# A nanobody against a winged helix-turn-helix regulator

Our starting design was a nanobody of 114 residues, seated against helices, loops and a short stretch of strand on a winged helix-turn-helix transcriptional regulator from Hyphomonadaceae.

The target: MNDENAALSFAALGHSSRVAILRLLVQAGDDGLSVTEMRDHLNMPATTFGHHLKAMAEAGLVTQARQGRSLISRADYGALQGLIGFLMEDCCRGVLTSRLEPELETS

The starting nanobody: QVQLVESGGGLVQAEGSLRLSCLVSGDVSNYLLLGWYRQAPGKQREFVARITSKGTTRYADSVRGRFTISKDNSKKTLYLQMGSLQPEDTAVYYCRLLDGGQYWGQGTQVTVSS

The predicted pose of the binder on its target:
Amino acid sequence: MNDENAALSFAALGHSSRVAILRLLVQAGDDGLSVTEMRDHLNMPATTFGHHLKAMAEAGLVTQARQGRSLISRADYGALQGLIGFLMEDCCRGVLTSRLEPELETS
Amino acid sequence: QVQLVESGGGLVQAEGSLRLSCLVSGDVSNYLLLGWYRQAPGKQREFVARITSKGTTRYADSVRGRFTISKDNSKKTLYLQMGSLQPEDTAVYYCRLLDGGQYWGQGTQVTVSS
């Protein structure tokens, strides 16, 4: 994960509809959901839903696979964990209250 | 608390029919979907059929045309009508509810004799 790929992922999530889709897929877990199953819950027009889902898949936030006659979407948990882990890398190790005093003592 | 209780399994001859029921109890007014899965001896649990809260259905290819999923919201009951049963349909059948969590029934045995 690098800054450019992380930025693309966050840009793709910059829509409330896309956040709603992603949260629904997270709730579905490994089973995933078909397009119709998601739309039945979200009450979203087909063209709007298709646009959002395509953008999320292109950003790597959603994976899709055929199961019989249905296209099943799943949240890409590895991608989500990687994105959060990238942003939180080295979390809390550099707490500001402790960093400046050691440098002042050496100078 | 959510509970799922399957019933209607049993022994049936090939080409026969069975109707499975799943009683859903607890607070489940806003579920995503209900479904049937099955696990044959020595195999992984597999998808059979699912239905959304609005009634849209999806079937595994192996059962399409032979099985029908339905629900009765007033009775909080999910059904699976199984027709043209074959020995390969022999399995434990599980009811599943998806509602932010994943809930499974304990299963009902279906045995199809040749």
């Amino acid at each position: 994960m690098n800054d450019e790929n992380a930025a693309l992922s966050f840009a793709a999530l910059g829509h409330s509809s896309r956040v709603a889709i992603l949260r629904l897929l997270v709730q579905a877990g490994d089973d995933g959901l078909s397009v119709t199953e998601m739309r039945d819950h979200l009450n979203m027009p087909a063209t709007t839903f298709g646009h959002h889902l395509k953008a999320m898949a292109e950003a790597g936030l959603v994976t899709q696979a055929r199961q019989g006659r249905s296209l099943i979407s799943r949240a890409d948990y590895g991608a989500l964990q990687g994105l959060i882990g990238f942003l939180m890398e080295d979390c809390c190790r550099g707490v500001l209250t402790s960093r400046l005093e050691p440098e002042l003592e050496t100078s | 608390q959510v509970q799922l209780v399957e019933s209607g399994g049993g022994l049936v001859q090939a080409e026969g029919s069975l109707r499975l029921s799943c009683l859903v109890s607890g607070d489940v007014s806003n579920y995503l979907l209900l479904g049937w899965y099955r696990q044959a001896p020595g195999k992984q649990r597999e998808f059979v059929a699912r239905i959304t809260s609005k009634g849209t259905t999806r079937y595994a290819d192996s059962v399409r045309g032979r099985f029908t999923i339905s629900k009765d919201n007033s009775k909080k009951t999910l059904y699976l009508q199984m027709g043209s049963l074959q020995p390969e349909d022999t399995a434990v059948y599980y009811c599943r509810l998806l509602d932010g969590g994943q809930y499974w029934g304990q299963g009902t045995q279906v045995t199809v004799s040749s």

Every structure here, and every verdict on whether a swap helped, hurt or preserved binding, came from computation rather than measurement. Residues are numbered sequentially along each chain, not by an antibody scheme.

The nanobody's CDR2 faced an acidic surface. Its R50 and R58 formed salt bridges with target E37, its T52 and T56 hydrogen-bonded to target D40, and its K54 reached target N43. Another target acid, D31, was held by the binder's framework Y37 and CDR3 R96. For nonpolar contact, CDR1 L32 rested against target L24 and H41, and CDR3 L98 against target Q27 and A28.

A script chose the swaps, and each trial was compared with the best design so far, which we'll call the incumbent.

## 1. Y31L+T52N

First, Y31L+T52N: the pair sharply weakened predicted affinity. Binder Y31 had only grazed target H41, whereas T52 had nestled against target E37 and D40, hydrogen-bonding to the latter. The variant could not be placed reliably on the target. Disturbing that threonine was a plausible cause, but the swaps were not tested apart.

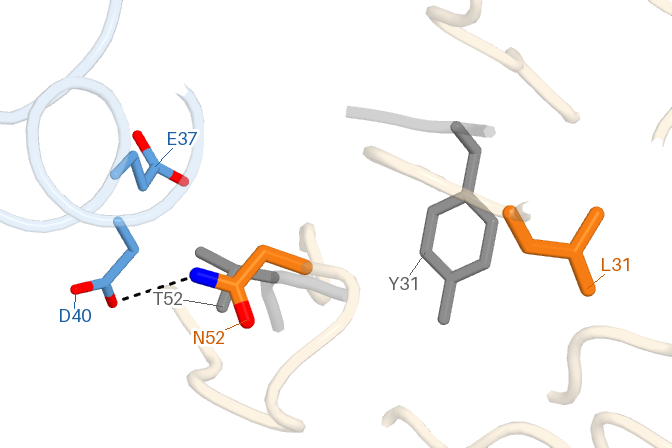
T52N and Y31L near target E37 and D40, with old side chains gray, new ones orange and target residues blue. Each close-up shows one of several predicted models, with close polar atoms joined by dashes; the discussion ignores those that don't recur across predictions.

## 2. K54R

Carrying K54R, the nanobody was predicted to bind about as well as the incumbent, which stayed. Arginine lay against target D40 as lysine had, but lost the hydrogen bond to target N43, while binder T56 picked up packing against that same D40. The N43 bond therefore seemed dispensable.

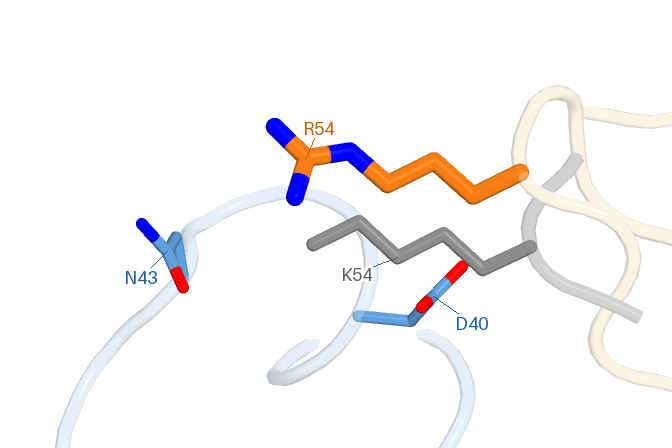
K54R beside target D40 and N43.

## 3. R96P

Modeling suggested that, with R96P, the binder lost affinity. Arginine had formed a salt bridge with target D31, and the variant had no dependable placement. Proline offered no charge to pair with the acid, and may also have strained the backbone at the base of CDR3.

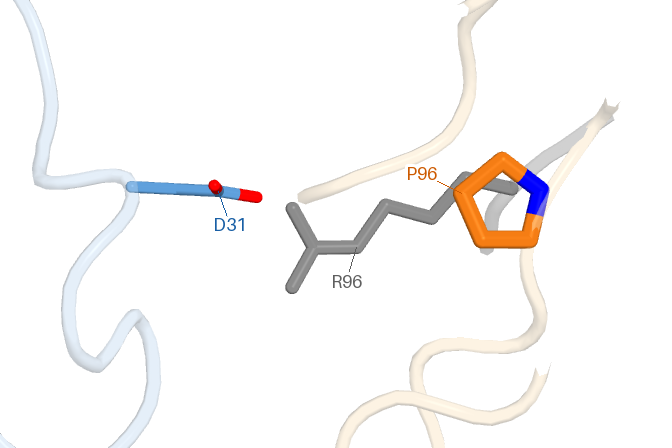
R96P laid onto the earlier design's pose, near target D31.

## 4. L33Q

As for L33Q, it greatly weakened computed affinity. This CDR1 leucine had only brushed the target's own L33 and E37, so its contacts hardly explained why the binding mode became uncertain. Perhaps a nonpolar side chain was needed here to support the binder's neighboring residues.

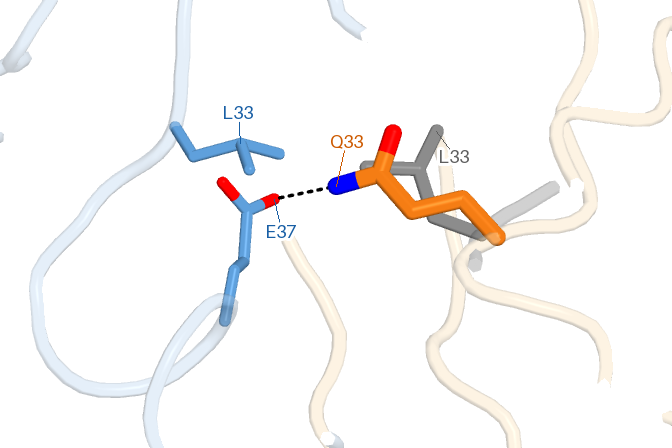
Binder L33Q with target L33 and E37.

## 5. R58M

With R58M, the nanobody was predicted to be a far stronger binder, and it became the incumbent. Arginine had bridged to target E37 and leaned on target I72; methionine kept only the I72 contact.

Why would giving up a salt bridge help? Binder R50 already paired with that glutamate, so a second positive charge may have earned less than it cost to strip of water. Methionine, flexible and nonpolar, was plausibly a better neighbor for isoleucine.

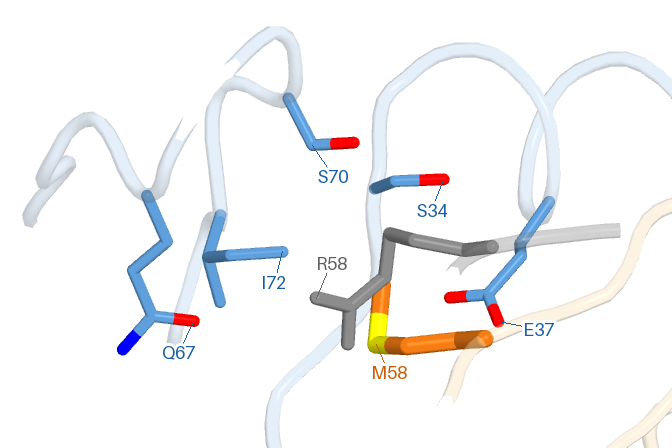
R58M among target S34, E37, Q67, S70 and I72.

## 6. R50G+L98S

Modeling suggested that R50G+L98S cost the binder much of its affinity. Binder R50 had engaged both target E37 and the backbone of target G32, while L98 had covered target Q27 and A28. With both side chains cut short, no convincing complex emerged, and either loss could have been responsible.

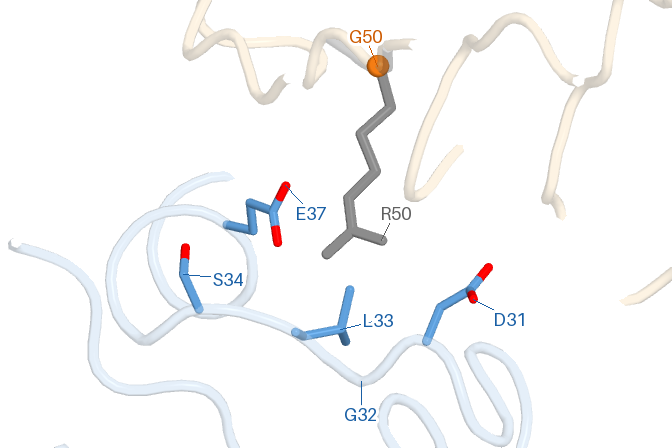
R50G overlaid on the earlier pose, near target D31, G32 and E37.

## 7. L32I+R96K

Next, L32I+R96K: this pair improved predicted affinity and was carried forward. The direct partners stayed the same, with binder I32 against target L24, L33 and H41, and K96 bridging to target D31. What changed lay farther along CDR3, where the backbone of G100 gained a hydrogen bond to target Q27, and Q102 gained one to the backbone of target A28. Together, these conservative swaps may have let the loop settle more snugly.

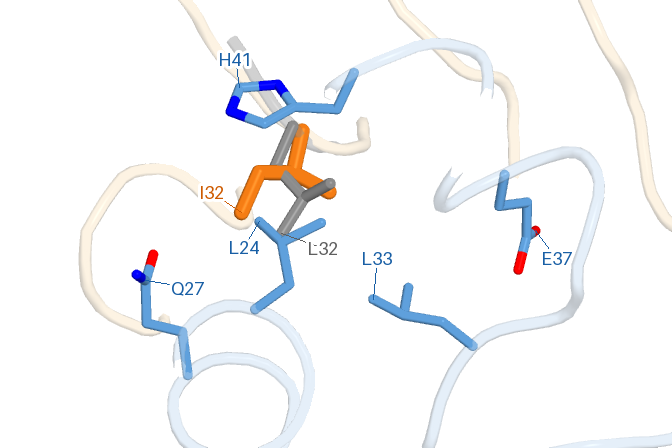
L32I among target L24, Q27, L33, E37 and H41.

## 8. I32P

Carrying I32P, the nanobody was expected to bind far more weakly than the incumbent. Isoleucine had sat against target L24, L33 and H41, but proline merely skimmed H41. Binder L33 also lost its contact with target L33, and binder G100 its hydrogen bond to target Q27. Proline probably both left the nonpolar patch uncovered and reshaped CDR1.

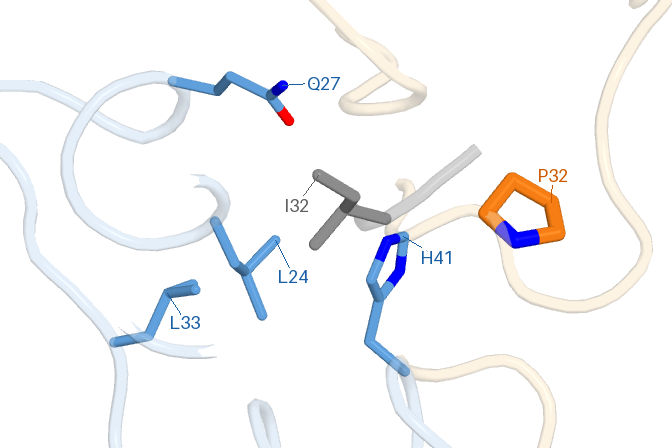
I32P with target L24, Q27, L33 and H41.

## 9. L33I+T56S+D99W

Modeling suggested that, upon L33I+T56S+D99W, the binder gained affinity, so all three swaps joined the incumbent. Binder I33 kept leucine's contact with target E37 but not with target L33. Binder S56 kept the hydrogen bond to target D40 while letting go of target T36. Position 99 in CDR3 had no lasting contact before or after.

These contacts did not explain the gain. Removing a negative charge from a binder facing an acidic site might have helped, but no trial isolated that.

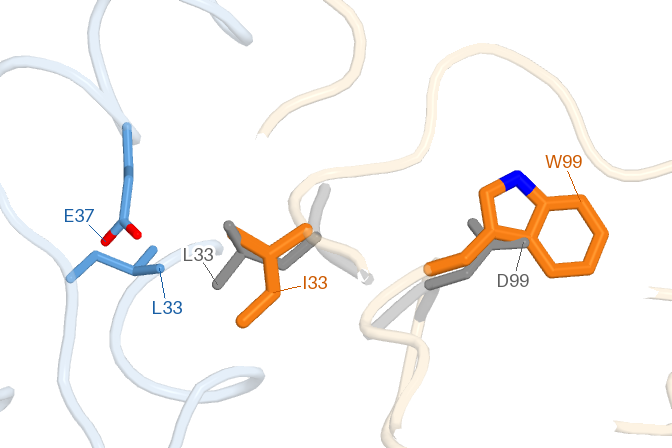
Binder L33I and D99W, with target L33 and E37.

## 10. I33E+R50T

Turning to I33E+R50T, predicted affinity fell steeply. In the incumbent, I33 touched target E37, and R50 by now bridged to both target D31 and E37. The variant found no reliable seat. It had added a negative charge and removed a positive one beside those acids, which likely turned attraction into repulsion.

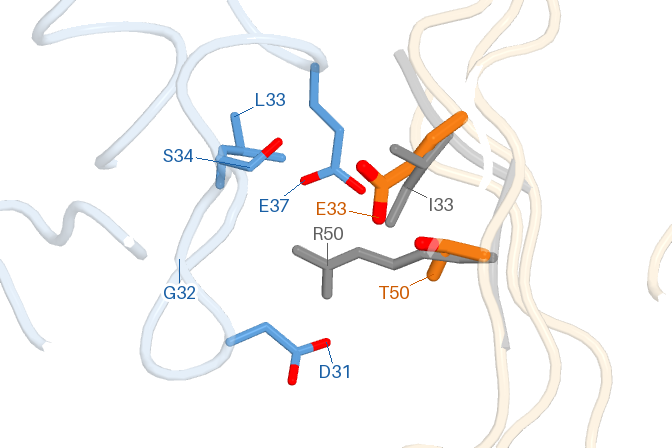
R50T and I33E superimposed on the earlier pose, near target D31, G32 and E37.

## 11. I32L+S56T+M58R

With I32L+S56T+M58R, the nanobody was modeled as a far weaker binder. All three swaps restored starting residues. Binder L32 kept the same partners, T56 regained target T36, and R58 traded target I72 for the salt bridge with target E37. Elsewhere, binder K54 gained a hydrogen bond to the backbone of target D40, but binder L98 and Q102 lost their holds on target Q27.

Trial 5 made arginine the leading suspect, though it was not isolated here. Extra polar contacts had not added up to a better design.

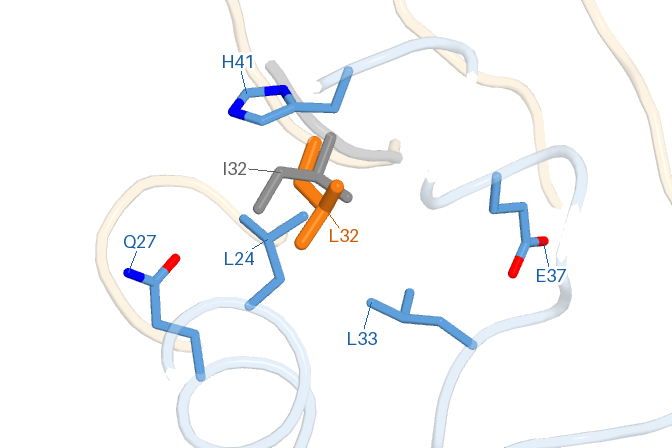
I32L beside target L24, Q27, L33, E37 and H41.

## 12. I32V+I33L+G101R

Modeling suggested that the binder roughly retained its affinity after I32V+I33L+G101R, and the incumbent stood. Binder V32 still reached target L24, L33 and H41. Leucine at binder position 33 made only glancing contacts, while R50 gained packing against target E37. Binder G101 had faintly touched target Q27, and its arginine replacement found no steady partner. The two CDR1 positions appeared to tolerate some exchange among branched, nonpolar side chains.

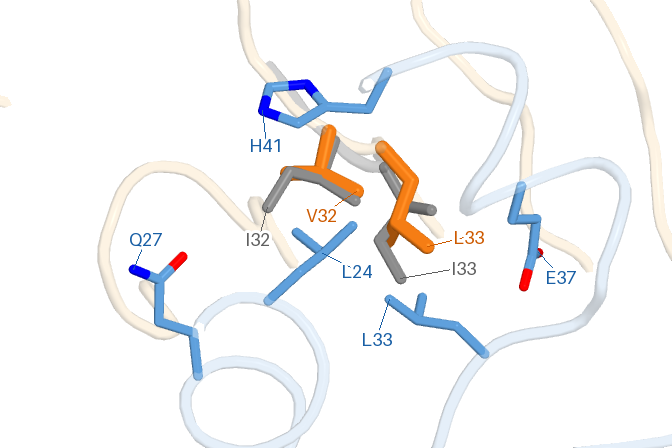
I32V and I33L near target L24, L33, E37 and H41.

## 13. T52D+K54H

Then came T52D+K54H, which severely weakened predicted affinity. Binder T52 had hydrogen-bonded to target D40, and aspartate instead set one negative charge against another. Binder H54 stayed against that acid but lost the bond to target N43, and a new contact between binder M58 and target S70 did not compensate. Since the N43 bond had gone harmlessly in trial 2, repulsion seemed the likelier cause, although losing lysine's charge could have added to it.

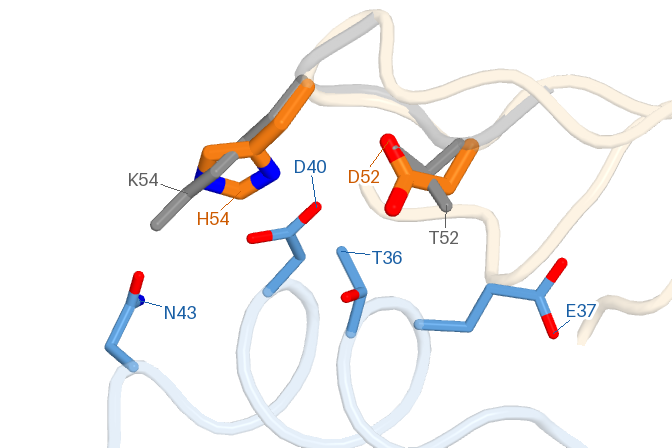
T52D and K54H with target T36, E37, D40 and N43.

## 14. T52Y+S56Y+M58Y

Carrying T52Y+S56Y+M58Y, the nanobody was predicted to bind much more weakly. Two small hydroxyl side chains had held target D40, and methionine had lain against target I72. With tyrosines in their places, the binder's position could not be pinned down. Three large rings probably overcrowded this face of CDR2.

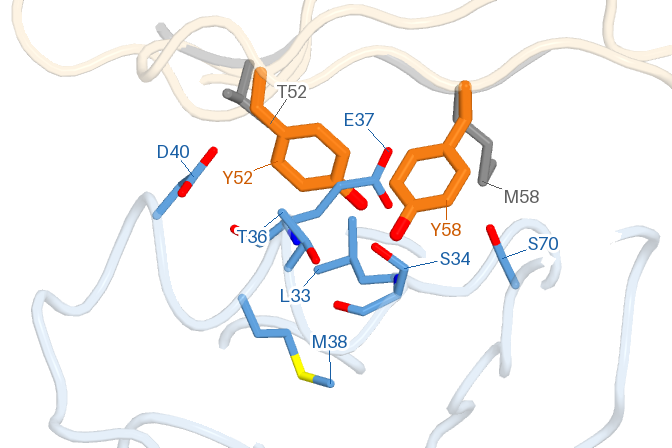
T52Y and M58Y laid onto the earlier pose, near target T36, E37, D40 and S70.

## 15. Y31R+T52F+L98N

Modeling pointed to a large loss of affinity upon Y31R+T52F+L98N, with no trustworthy bound arrangement. Phenylalanine could not supply threonine's hydrogen bond to target D40, and asparagine put a polar group where leucine had met target Q27 and A28. Binder Y31 had only grazed target H41, but any of the three swaps could have contributed.

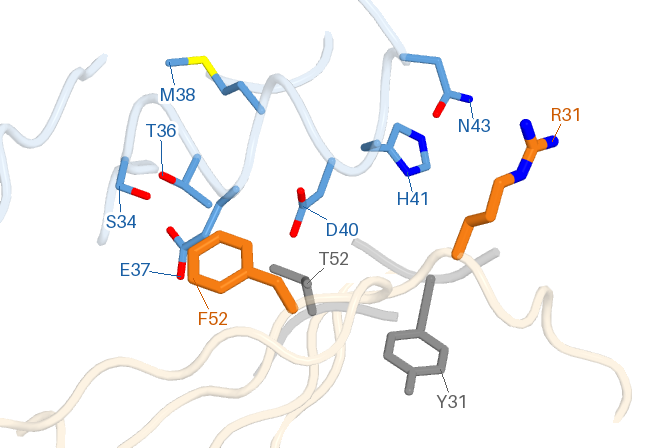
T52F and Y31R overlaid on the earlier pose, near target E37, D40, H41 and N43.

## 16. K96G

As for K96G, it greatly weakened computed affinity. Glycine removed the side chain that had bridged to target D31, and the binding mode became uncertain. Arginine and lysine had both served at this position, whereas proline and glycine had not, suggesting that the positive charge mattered.

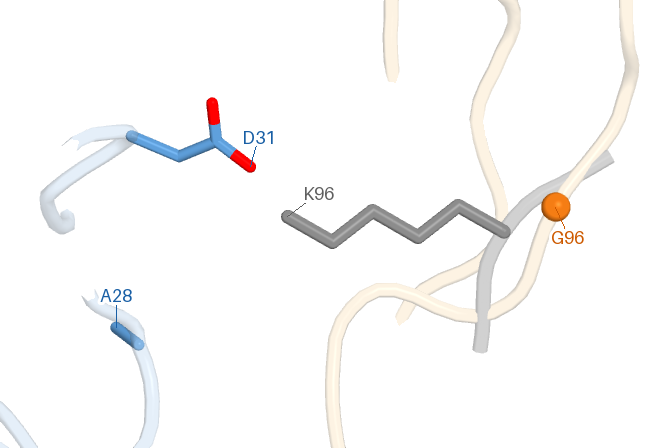
K96G with target A28 and D31.

## 17. Y31L+I33P+R50H

With Y31L+I33P+R50H, the nanobody was expected to be a far weaker binder than the incumbent, and it could not be placed with confidence. Histidine, shorter and mostly neutral, was unlikely to reproduce arginine's bridges to target D31 and E37. The CDR1 swaps may also have disturbed the loop near target E37 and H41, but their shares could not be separated.

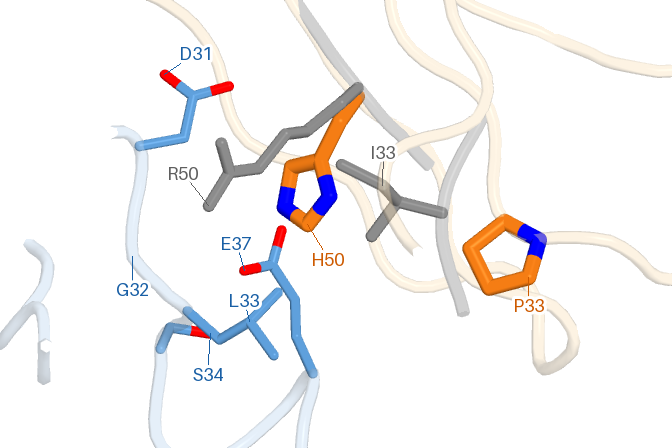
R50H and I33P superimposed on the earlier pose, near target D31, G32, L33 and E37.

## What this target wants from a binder

The best design came from trial 9. It carried L32I+L33I+T56S+R58M+R96K+D99W and was predicted to bind far better than the start, with a confidently modeled interface.

Its sequence: QVQLVESGGGLVQAEGSLRLSCLVSGDVSNYIILGWYRQAPGKQREFVARITSKGSTMYADSVRGRFTISKDNSKKTLYLQMGSLQPEDTAVYYCKLLWGGQYWGQGTQVTVSS

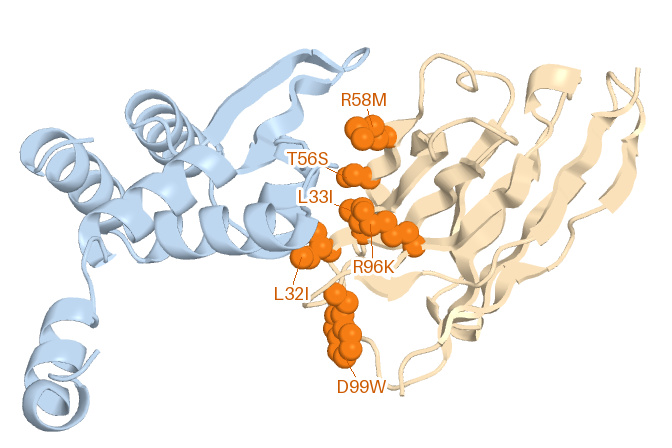
The final complex, with the target pale blue, the binder pale orange and side chains that differ from the start as orange spheres.

The predictions favored well-placed positive charge: binder R50 between target D31 and E37, and lysine or arginine at binder position 96, joining framework Y37 at target D31. Around target D40, they favored small hydroxyl side chains at binder positions 52 and 56, with lysine or arginine at 54.

They also favored branched, nonpolar residues at binder positions 32 and 33, the first covering target L24, L33 and H41. At binder position 58, methionine against target I72 gave the clearest single gain, even at the price of a salt bridge. Binder L98 and Q102 held target Q27 and A28, though neither was tested alone.

On the binder, the predictions argued against proline at 32, glutamine at 33, arginine at 58, and proline or glycine at 96. Less directly, because the swaps came in groups, they also argued against replacing R50, making 98 polar, crowding CDR2 with aromatic rings, or setting an acid beside the target's own.